User: The target is a phage protein from Staphylococcaceae: MNYFLAIFKGKETDIKIITETKVIDEKSVSVPSHNYVKSLAEEIIELSHQNNLFHNDIKGIGLNIDDPEHIGYNSVESLKNDMTSTFGFEAIIDNDYEDLLVQLMK

The starting nanobody, numbered sequentially along its chain, is: EVQLVESGGGLVQPGGSLTLSCAASGSISQFSAVAWYRQAPGKKRELVAGIYKADLTAYMDSVKGRFTISRDNAKNSVYLQMNSLRAEDTAVYYCAAFRFVGGREDYWGQGTLVTVSS

The two are predicted to dock like this:
Amino acid sequence: MNYFLAIFKGKETDIKIITETKVIDEKSVSVPSHNYVKSLAEEIIELSHQNNLFHNDIKGIGLNIDDPEHIGYNSVESLKNDMTSTFGFEAIIDNDYEDLLVQLMK
Amino acid sequence: EVQLVESGGGLVQPGGSLTLSCAASGSISQFSAVAWYRQAPGKKRELVAGIYKADLTAYMDSVKGRFTISRDNAKNSVYLQMNSLRAEDTAVYYCAAFRFVGGREDYWGQGTLVTVSS
Repeated sequence: MNYFLAIFKGKETDIKIITETKVIDEKSVSVPSHNYVKSLAEEIIELSHQNNLFHNDIKGIGLNIDDPEHIGYNSVESLKNDMTSTFGFEAIIDNDYEDLLVQLMK
Repeated sequence: EVQLVESGGGLVQPGGSLTLSCAASGSISQFSAVAWYRQAPGKKRELVAGIYKADLTAYMDSVKGRFTISRDNAKNSVYLQMNSLRAEDTAVYYCAAFRFVGGREDYWGQGTLVTVSS
């Protein structure tokens, strides 16, 4: 199974396309905080397209972020809803990287 | 059940243009994503361009700036405008639509042939 993974680091976001066993591709990108979800989608979808992966090849997306307010969201729930609407599949948000992966790959 | 029907393929000279259409038998807005794929003889099928429900688009590198994908929800259709066509664009072009309803559902058209030749 293929998954999207984003790690929020402030000025930069690490985006990855992963399987249960390996990283298919990754890069660090500058994603504006005021339009974060759409900008993230543009960057990570482009990375997936370069790897011949499209929507039907991706099971879900994980976002590792300490505080949704850093990117303009009042709650994890509002951020999750916007991500799910934008990507069209399940979004998992967690500030703990290992818990994020367990939930994403469940 | 949704059916996808492609149209607009044909023979065109290098540098020419074509518009491909993908008409859905139901609401196109039900899909999370719609894409154009192509397959040339003896090659594996490759993703050309895609459009997500939120109007986000992605393109393979070789078609960026030449091809444009668009969606018209009122006409239940997705389009691929192909400009500055090259011989390497010769392929059967397929429309595919994807949705997630308790699981993944994939819908494919039968394809339309594009031939770019002098």

Expert: All structures and outcomes here come from structure prediction, with no binding measurements behind them.

User: Would Gly50Leu with Tyr52Leu in the binder be predicted to disrupt binding?

Expert: Yes, predicted binding is severely disrupted, so the starting design remains the running best. In CDR2, Gly50 grazes target Phe54, while Tyr52 rests against target Ile45, Phe54 and His55. The variant cannot be placed reliably. Crowding at position 50, loss of the aromatic ring, or both may be responsible.

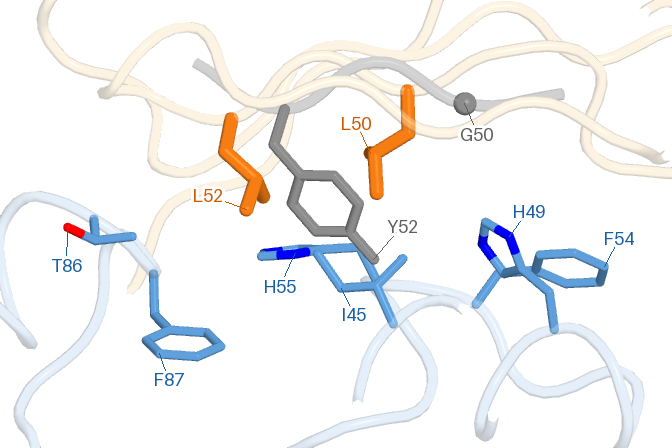
Tyr52Leu and Gly50Leu, with old side chains in gray, new ones in orange, and target residues including Ile45, Phe54 and His55 in blue. These views use one predicted model apiece and draw its polar contacts as dashes; only those that persist from model to model count as bonds in the text.

User: After Ser32Thr, Ala58Leu and Arg104Tyr, is the binder expected to attach better?

Expert: No, it is expected to attach far less well. Originally, Ser32 in CDR1 hydrogen-bonds to the backbone of target Gly88, Ala58 in CDR2 meets target His49, and Arg104 in CDR3 hydrogen-bonds to target His55 and Ile58. Tyrosine cannot reproduce arginine's spread of hydrogen-bond donors, but the new pose is uncertain and no edit is isolated.

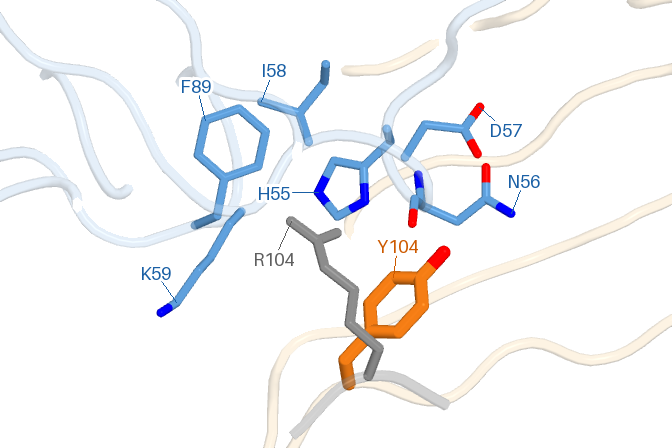
Arg104Tyr, laid onto the earlier pose, near target His55, Ile58 and Phe89.

User: Should the variant with Gly50Phe, Tyr52Phe and Arg104Tyr be considered a downgrade from the running best?

Expert: Yes, a large predicted downgrade. It adds a ring where the binder's glycine lay beside target Phe54, removes the hydroxyl of Tyr52, and again replaces the arginine that reaches the target backbone. Any of these could matter, and there is no dependable pose to distinguish them.

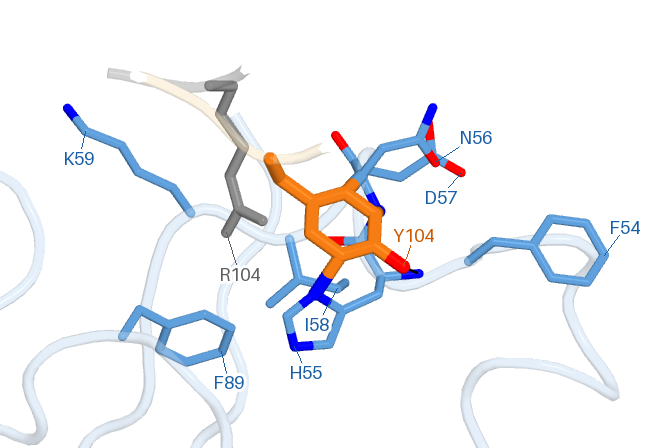
Arg104Tyr beside target Phe54, His55, Ile58 and Phe89.

User: Does Val101Ile weaken the modelled interaction?

Expert: Yes, it weakens the modelled interaction. This CDR3 valine has no consistent contact with the target, yet adding one carbon leaves the binder's placement uncertain. The contacts do not explain the loss.

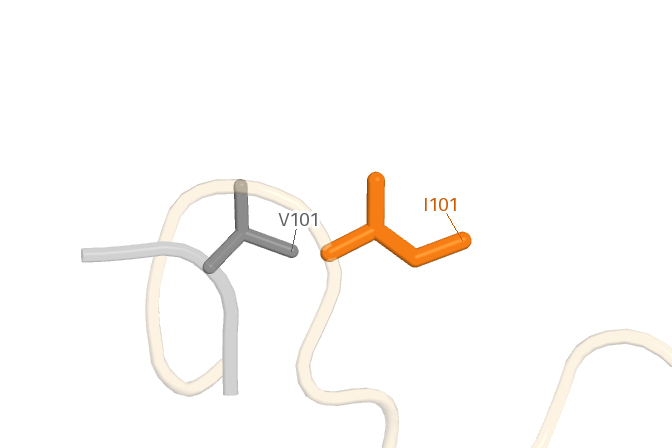
Val101Ile, with no target residue near enough to draw.

User: If the variant with Tyr59Leu and Phe98Gln were made, would it be expected to lose grip?

Expert: Yes, its predicted grip would loosen. Tyr59 in CDR2 has no regular target partner, but Phe98 in CDR3 lies against target Phe54 and Asn56. Polar glutamine may cover the target's ring poorly, although the pose is unresolved and Tyr59Leu could contribute.

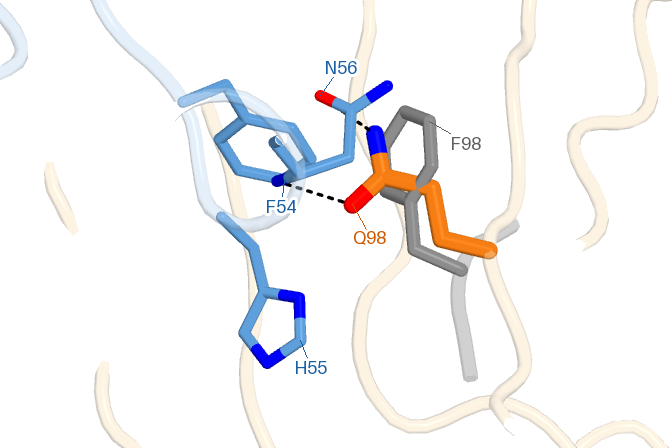
Phe98Gln next to target Phe54, His55 and Asn56.

User: Would Tyr52His disrupt predicted binding?

Expert: Yes, predicted binding is badly disrupted. The binder's tyrosine spans target Ile45, Phe54 and His55, and with histidine no convincing arrangement emerges. This single edit suggests that a smaller, more polar ring cannot cover that largely hydrophobic patch.

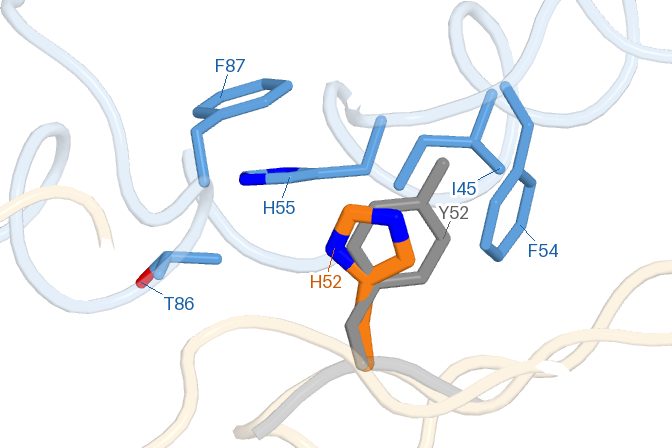
Tyr52His among target Ile45, Phe54 and His55.

User: After Asp106Glu, is the binder predicted to attach better?

Expert: No, it is predicted to attach about as before, and the edit is not kept. Either acid at this CDR3 position only brushes target Asn56. Elsewhere, binder Phe98 gains contact with target His55, and binder Phe100 with target Thr84 and Gly88. Binder Ser32 and Leu56 lose their packing against target Gly88 and Ala41, respectively, so the shifts may cancel.

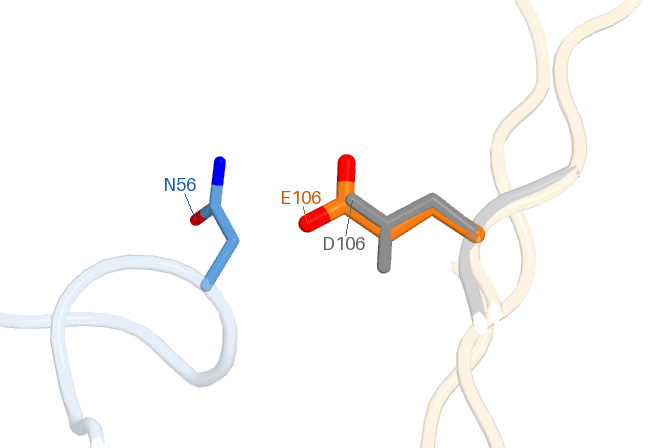
Asp106Glu near target Asn56, with the old binder laid onto the new pose.

User: Is Val34Met with Asp106Glu a downgrade from the running best?

Expert: No, it is essentially a lateral move in the predictions, and the starting design stays. Position 34 in CDR1 only skims target Phe54 as valine or methionine, and position 106 stays marginal to target Asn56. Both edits preserve chemical character at the fringe of the interface, which may be why they are tolerated.

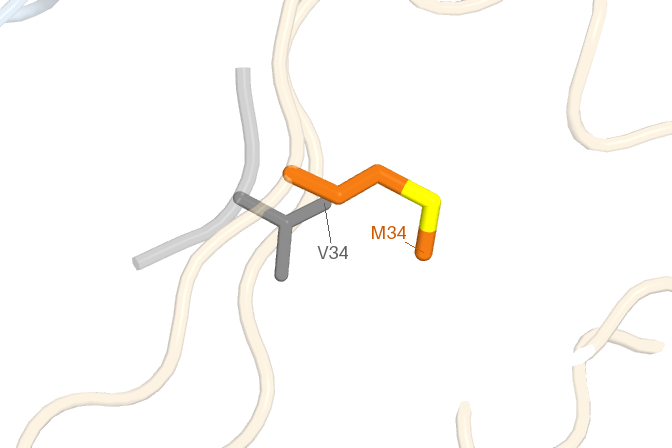
Val34Met, with no target residue within drawing range.

User: Do Tyr52Ile, Tyr59Asn and Phe98Met weaken the computed interaction?

Expert: Yes, they weaken the computed interaction. Binder positions 52 and 98 both lose rings that touched target Phe54, while position 59 had no stable contact. The replacements at 52 and 98 remain hydrophobic, so shape may matter, but the variant's contacts cannot be read with confidence.

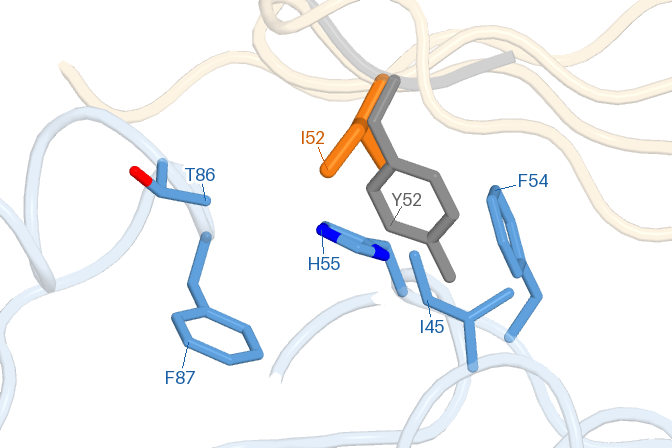
Tyr52Ile facing target Ile45, Phe54 and His55.

User: Would a variant with Ser32Val, Phe98Leu and Gly102Arg be expected to lose grip?

Expert: Yes, its predicted grip would loosen greatly. The binder loses the serine hydroxyl near target Gly88 and the ring against target Phe54 and Asn56. Gly102 in CDR3 has no lasting target contact, but arginine there could restrict the loop. Without a settled pose, the cause stays open.

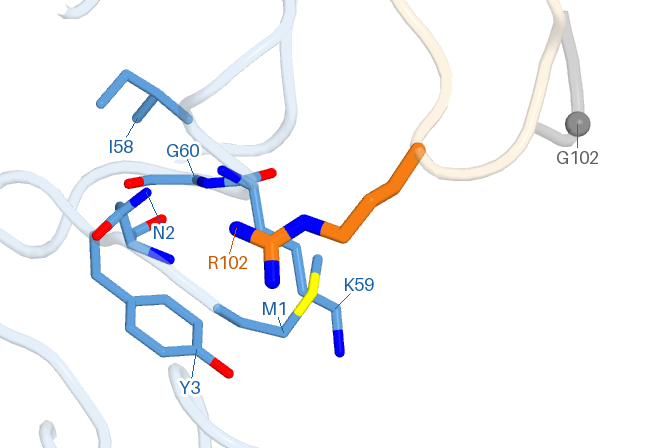
Gly102Arg, laid onto the earlier pose, near target Met1, Tyr3, Ile58 and Lys59.

User: Would Leu56Ile with Ala58Gly disrupt predicted binding?

Expert: No, the pair enhances predicted binding and is carried forward in the new running best. In CDR2, Leu56 touched target Lys38, Ala41 and Glu42, whereas Ile56 meets Ala41, Glu42 and Ile45 along the same helix. Binder position 58 trades packing against target His49 for a backbone hydrogen bond to it. Removing the methyl may let the backbone approach, though neither edit is tested alone.

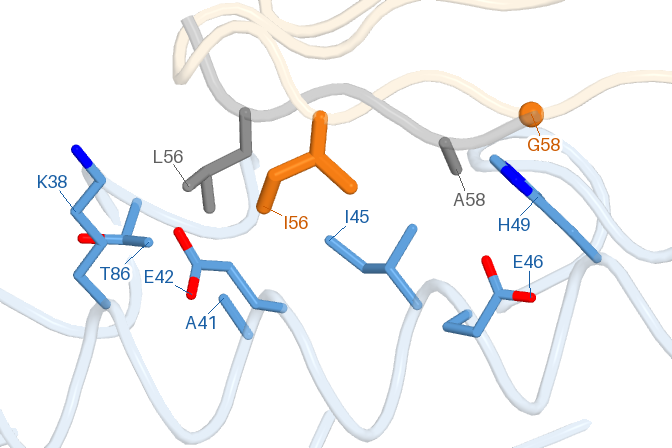
Leu56Ile and Ala58Gly alongside target Ala41, Glu42, Ile45 and His49.

User: Should Ala35Leu with Tyr52Val count as a downgrade?

Expert: Yes, a steep predicted downgrade. In the running best, Ala35 in CDR1 sits against target Phe54, and Tyr52 adds a hydrogen bond to the backbone of target His55 to its usual packing. Leucine may overfill one spot while valine underfills the other, though the variant has no trustworthy placement.

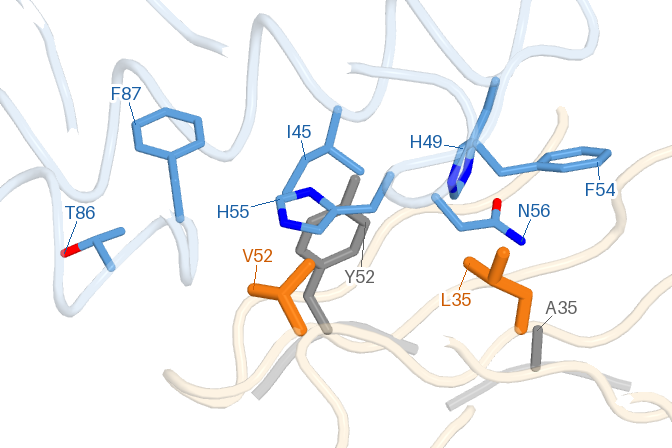
Tyr52Val and Ala35Leu around target Ile45, Phe54 and His55.

User: After Ser32Val alone, is the binder expected to attach better?

Expert: No, it is expected to attach far less well. Binder Ser32 nestles against target His55 and Gly88, and with valine the complex becomes uncertain. A branched, nonpolar side chain may fit poorly in this particular version of the binder.

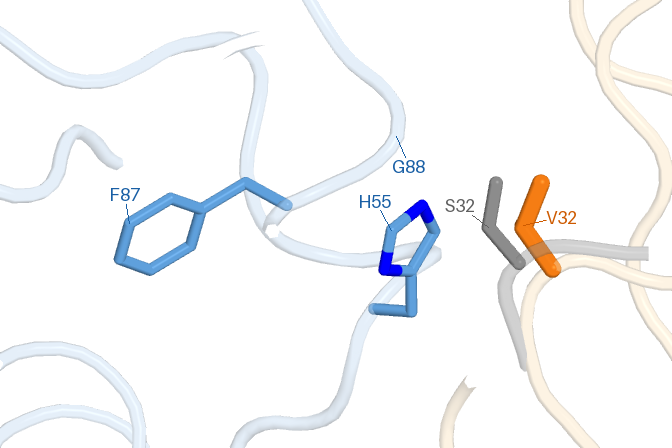
Ser32Val near target His55, Phe87 and Gly88.

User: Do Ser32Pro, Gly50Ile and Phe98Pro weaken the modelled interaction?

Expert: Yes, they weaken the modelled interaction sharply. The original residues line target Phe54, His55, Asn56 and Gly88, and no clear pose survives their replacement. Proline constrains the backbone and removes an amide hydrogen, while isoleucine adds bulk beside target Phe54, so distortion and crowding are both plausible.

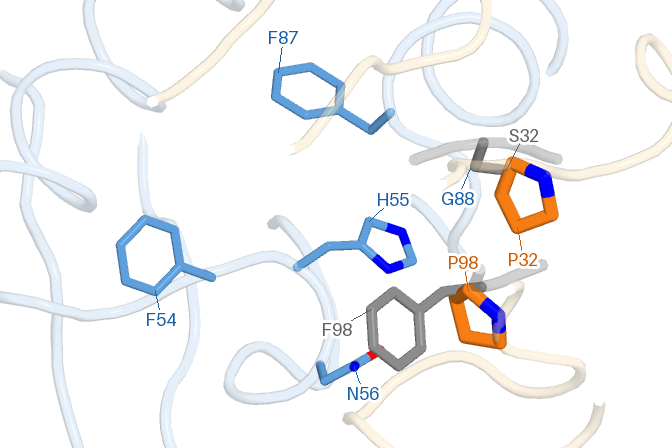
Ser32Pro and Phe98Pro with target Phe54, His55, Asn56 and Gly88.

User: If Ser32Asn and Gly50Leu were introduced, would the predicted grip loosen?

Expert: Yes, the predicted grip would loosen greatly. Asparagine enlarges the binder residue facing target His55 and Gly88, and leucine adds a side chain near target Phe54. Their new contacts are uncertain. Every variant enlarging Gly50 has fared badly, suggesting limited room, but each also carries other edits.

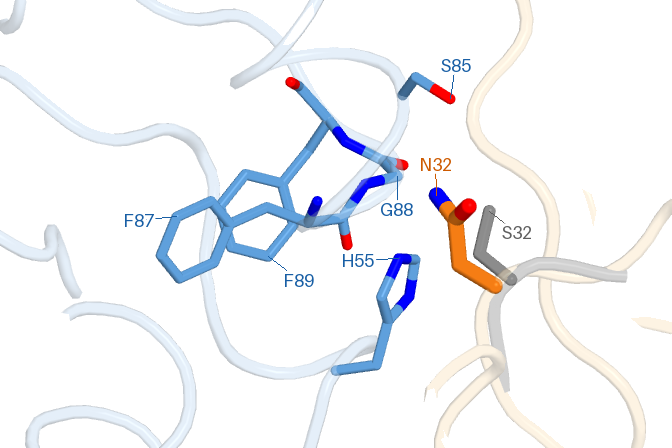
Ser32Asn, laid onto the earlier pose, by target His55, Gly88 and Phe89.

User: Would Val34Met, Phe98Val and Val101Ile disrupt predicted binding?

Expert: No, they enhance predicted binding, and all three join the running best. Binder Val98 keeps target Phe54 and Asn56 and adds His55, while Met34 remains peripheral and Ile101 has no consistent partner. Binder Tyr37, Leu47 and Tyr52 gain target Phe54, Asn52 and His49, respectively. Meanwhile, binder Ser32 loses target Gly88, Ile56 loses target Ile45, and Tyr52 loses its hydrogen bond to target His55.

A compact residue at 98 may let the target settle nearer the framework. Still, the credit belongs to the combination, which includes an edit, Val101Ile, that was unfavorable alone.

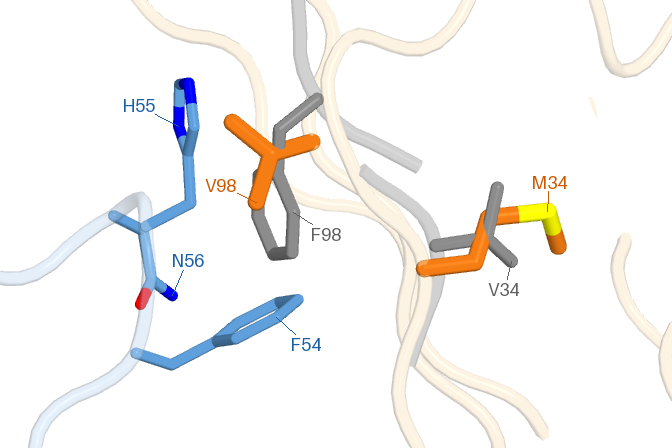
Phe98Val and Val34Met with target Phe54, His55 and Asn56.

User: After Ala35Ile, is the binder predicted to attach better?

Expert: No, it is predicted to attach far less well. The methyl of binder Ala35 already meets target Phe54, and isoleucine leaves no credible pose. Together with the earlier leucine variant, this suggests a space too tight for a larger hydrophobic side chain.

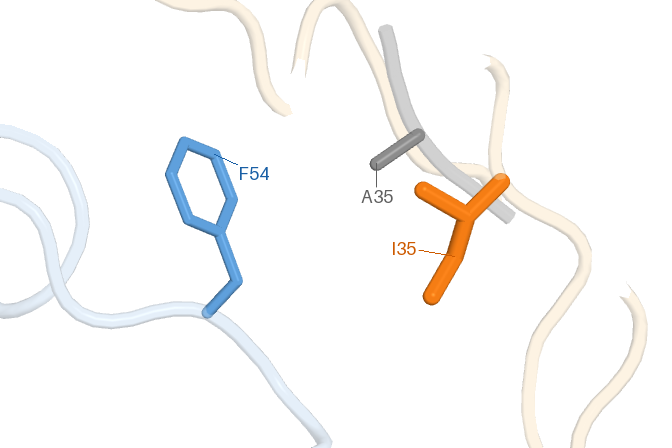
Ala35Ile beside target Phe54.

User: Is Ser32Val a downgrade from the current running best?

Expert: No, it is a large predicted upgrade and becomes the running best. Binder Ser32 touched only target His55, while valine also reaches Gly88. Elsewhere, binder Tyr52 loses target His55 and binder Phe100 loses target Phe89. The same edit was strongly unfavorable before Val34Met, Phe98Val and Val101Ile, so those edits may have shifted the interface and opened a gap that valine fills.

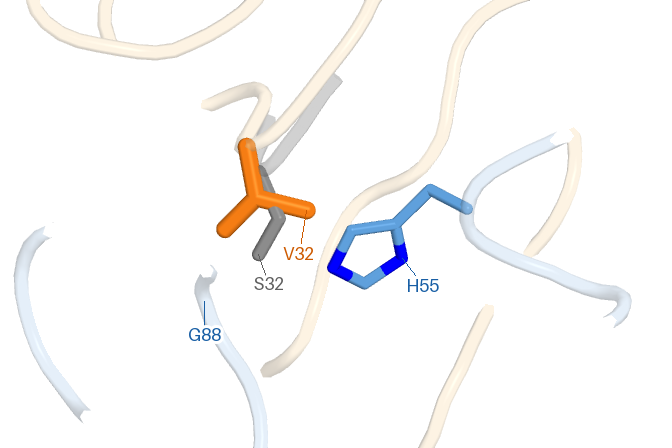
Ser32Val against target His55 and Gly88.

User: Which design is best overall, and what does this target want from a binder?

Expert: The best carries Ser32Val, Val34Met, Leu56Ile, Ala58Gly, Phe98Val and Val101Ile. It is predicted to be far better than the start, with a confidently modelled interface: EVQLVESGGGLVQPGGSLTLSCAASGSISQFVAMAWYRQAPGKKRELVAGIYKADITGYMDSVKGRFTISRDNAKNSVYLQMNSLRAEDTAVYYCAAVRFIGGREDYWGQGTLVTVSS

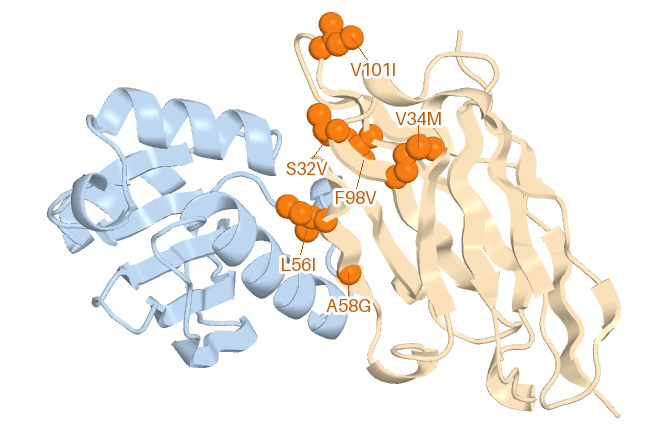
The final complex, with the target pale blue, the binder pale orange, and side chains that differ from the start as orange spheres.

The predictions favor a close hydrophobic fit around target Phe54, built from binder Ala33, Ala35, Tyr37, Leu47, Tyr52 and Val98. Along the target helix, they favor branched Ile56 against Lys38, Ala41 and Glu42, with binder Tyr52 and the Gly58 backbone hydrogen-bonding to target His49. Polar contacts complete the site: binder Lys64 forms a salt bridge with target Glu46, Arg104 hydrogen-bonds to target His55 and the Ile58 backbone, and Asp106 to target Asn56.

They disfavor enlarging binder Ala35 or replacing Tyr52 and, on evidence from combined edits only, enlarging Gly50 or putting tyrosine at 104. Valine at binder position 32, against target His55 and Gly88, is favored only alongside the edits at 34, 98 and 101, so a rejected edit can merit another try once its surroundings change.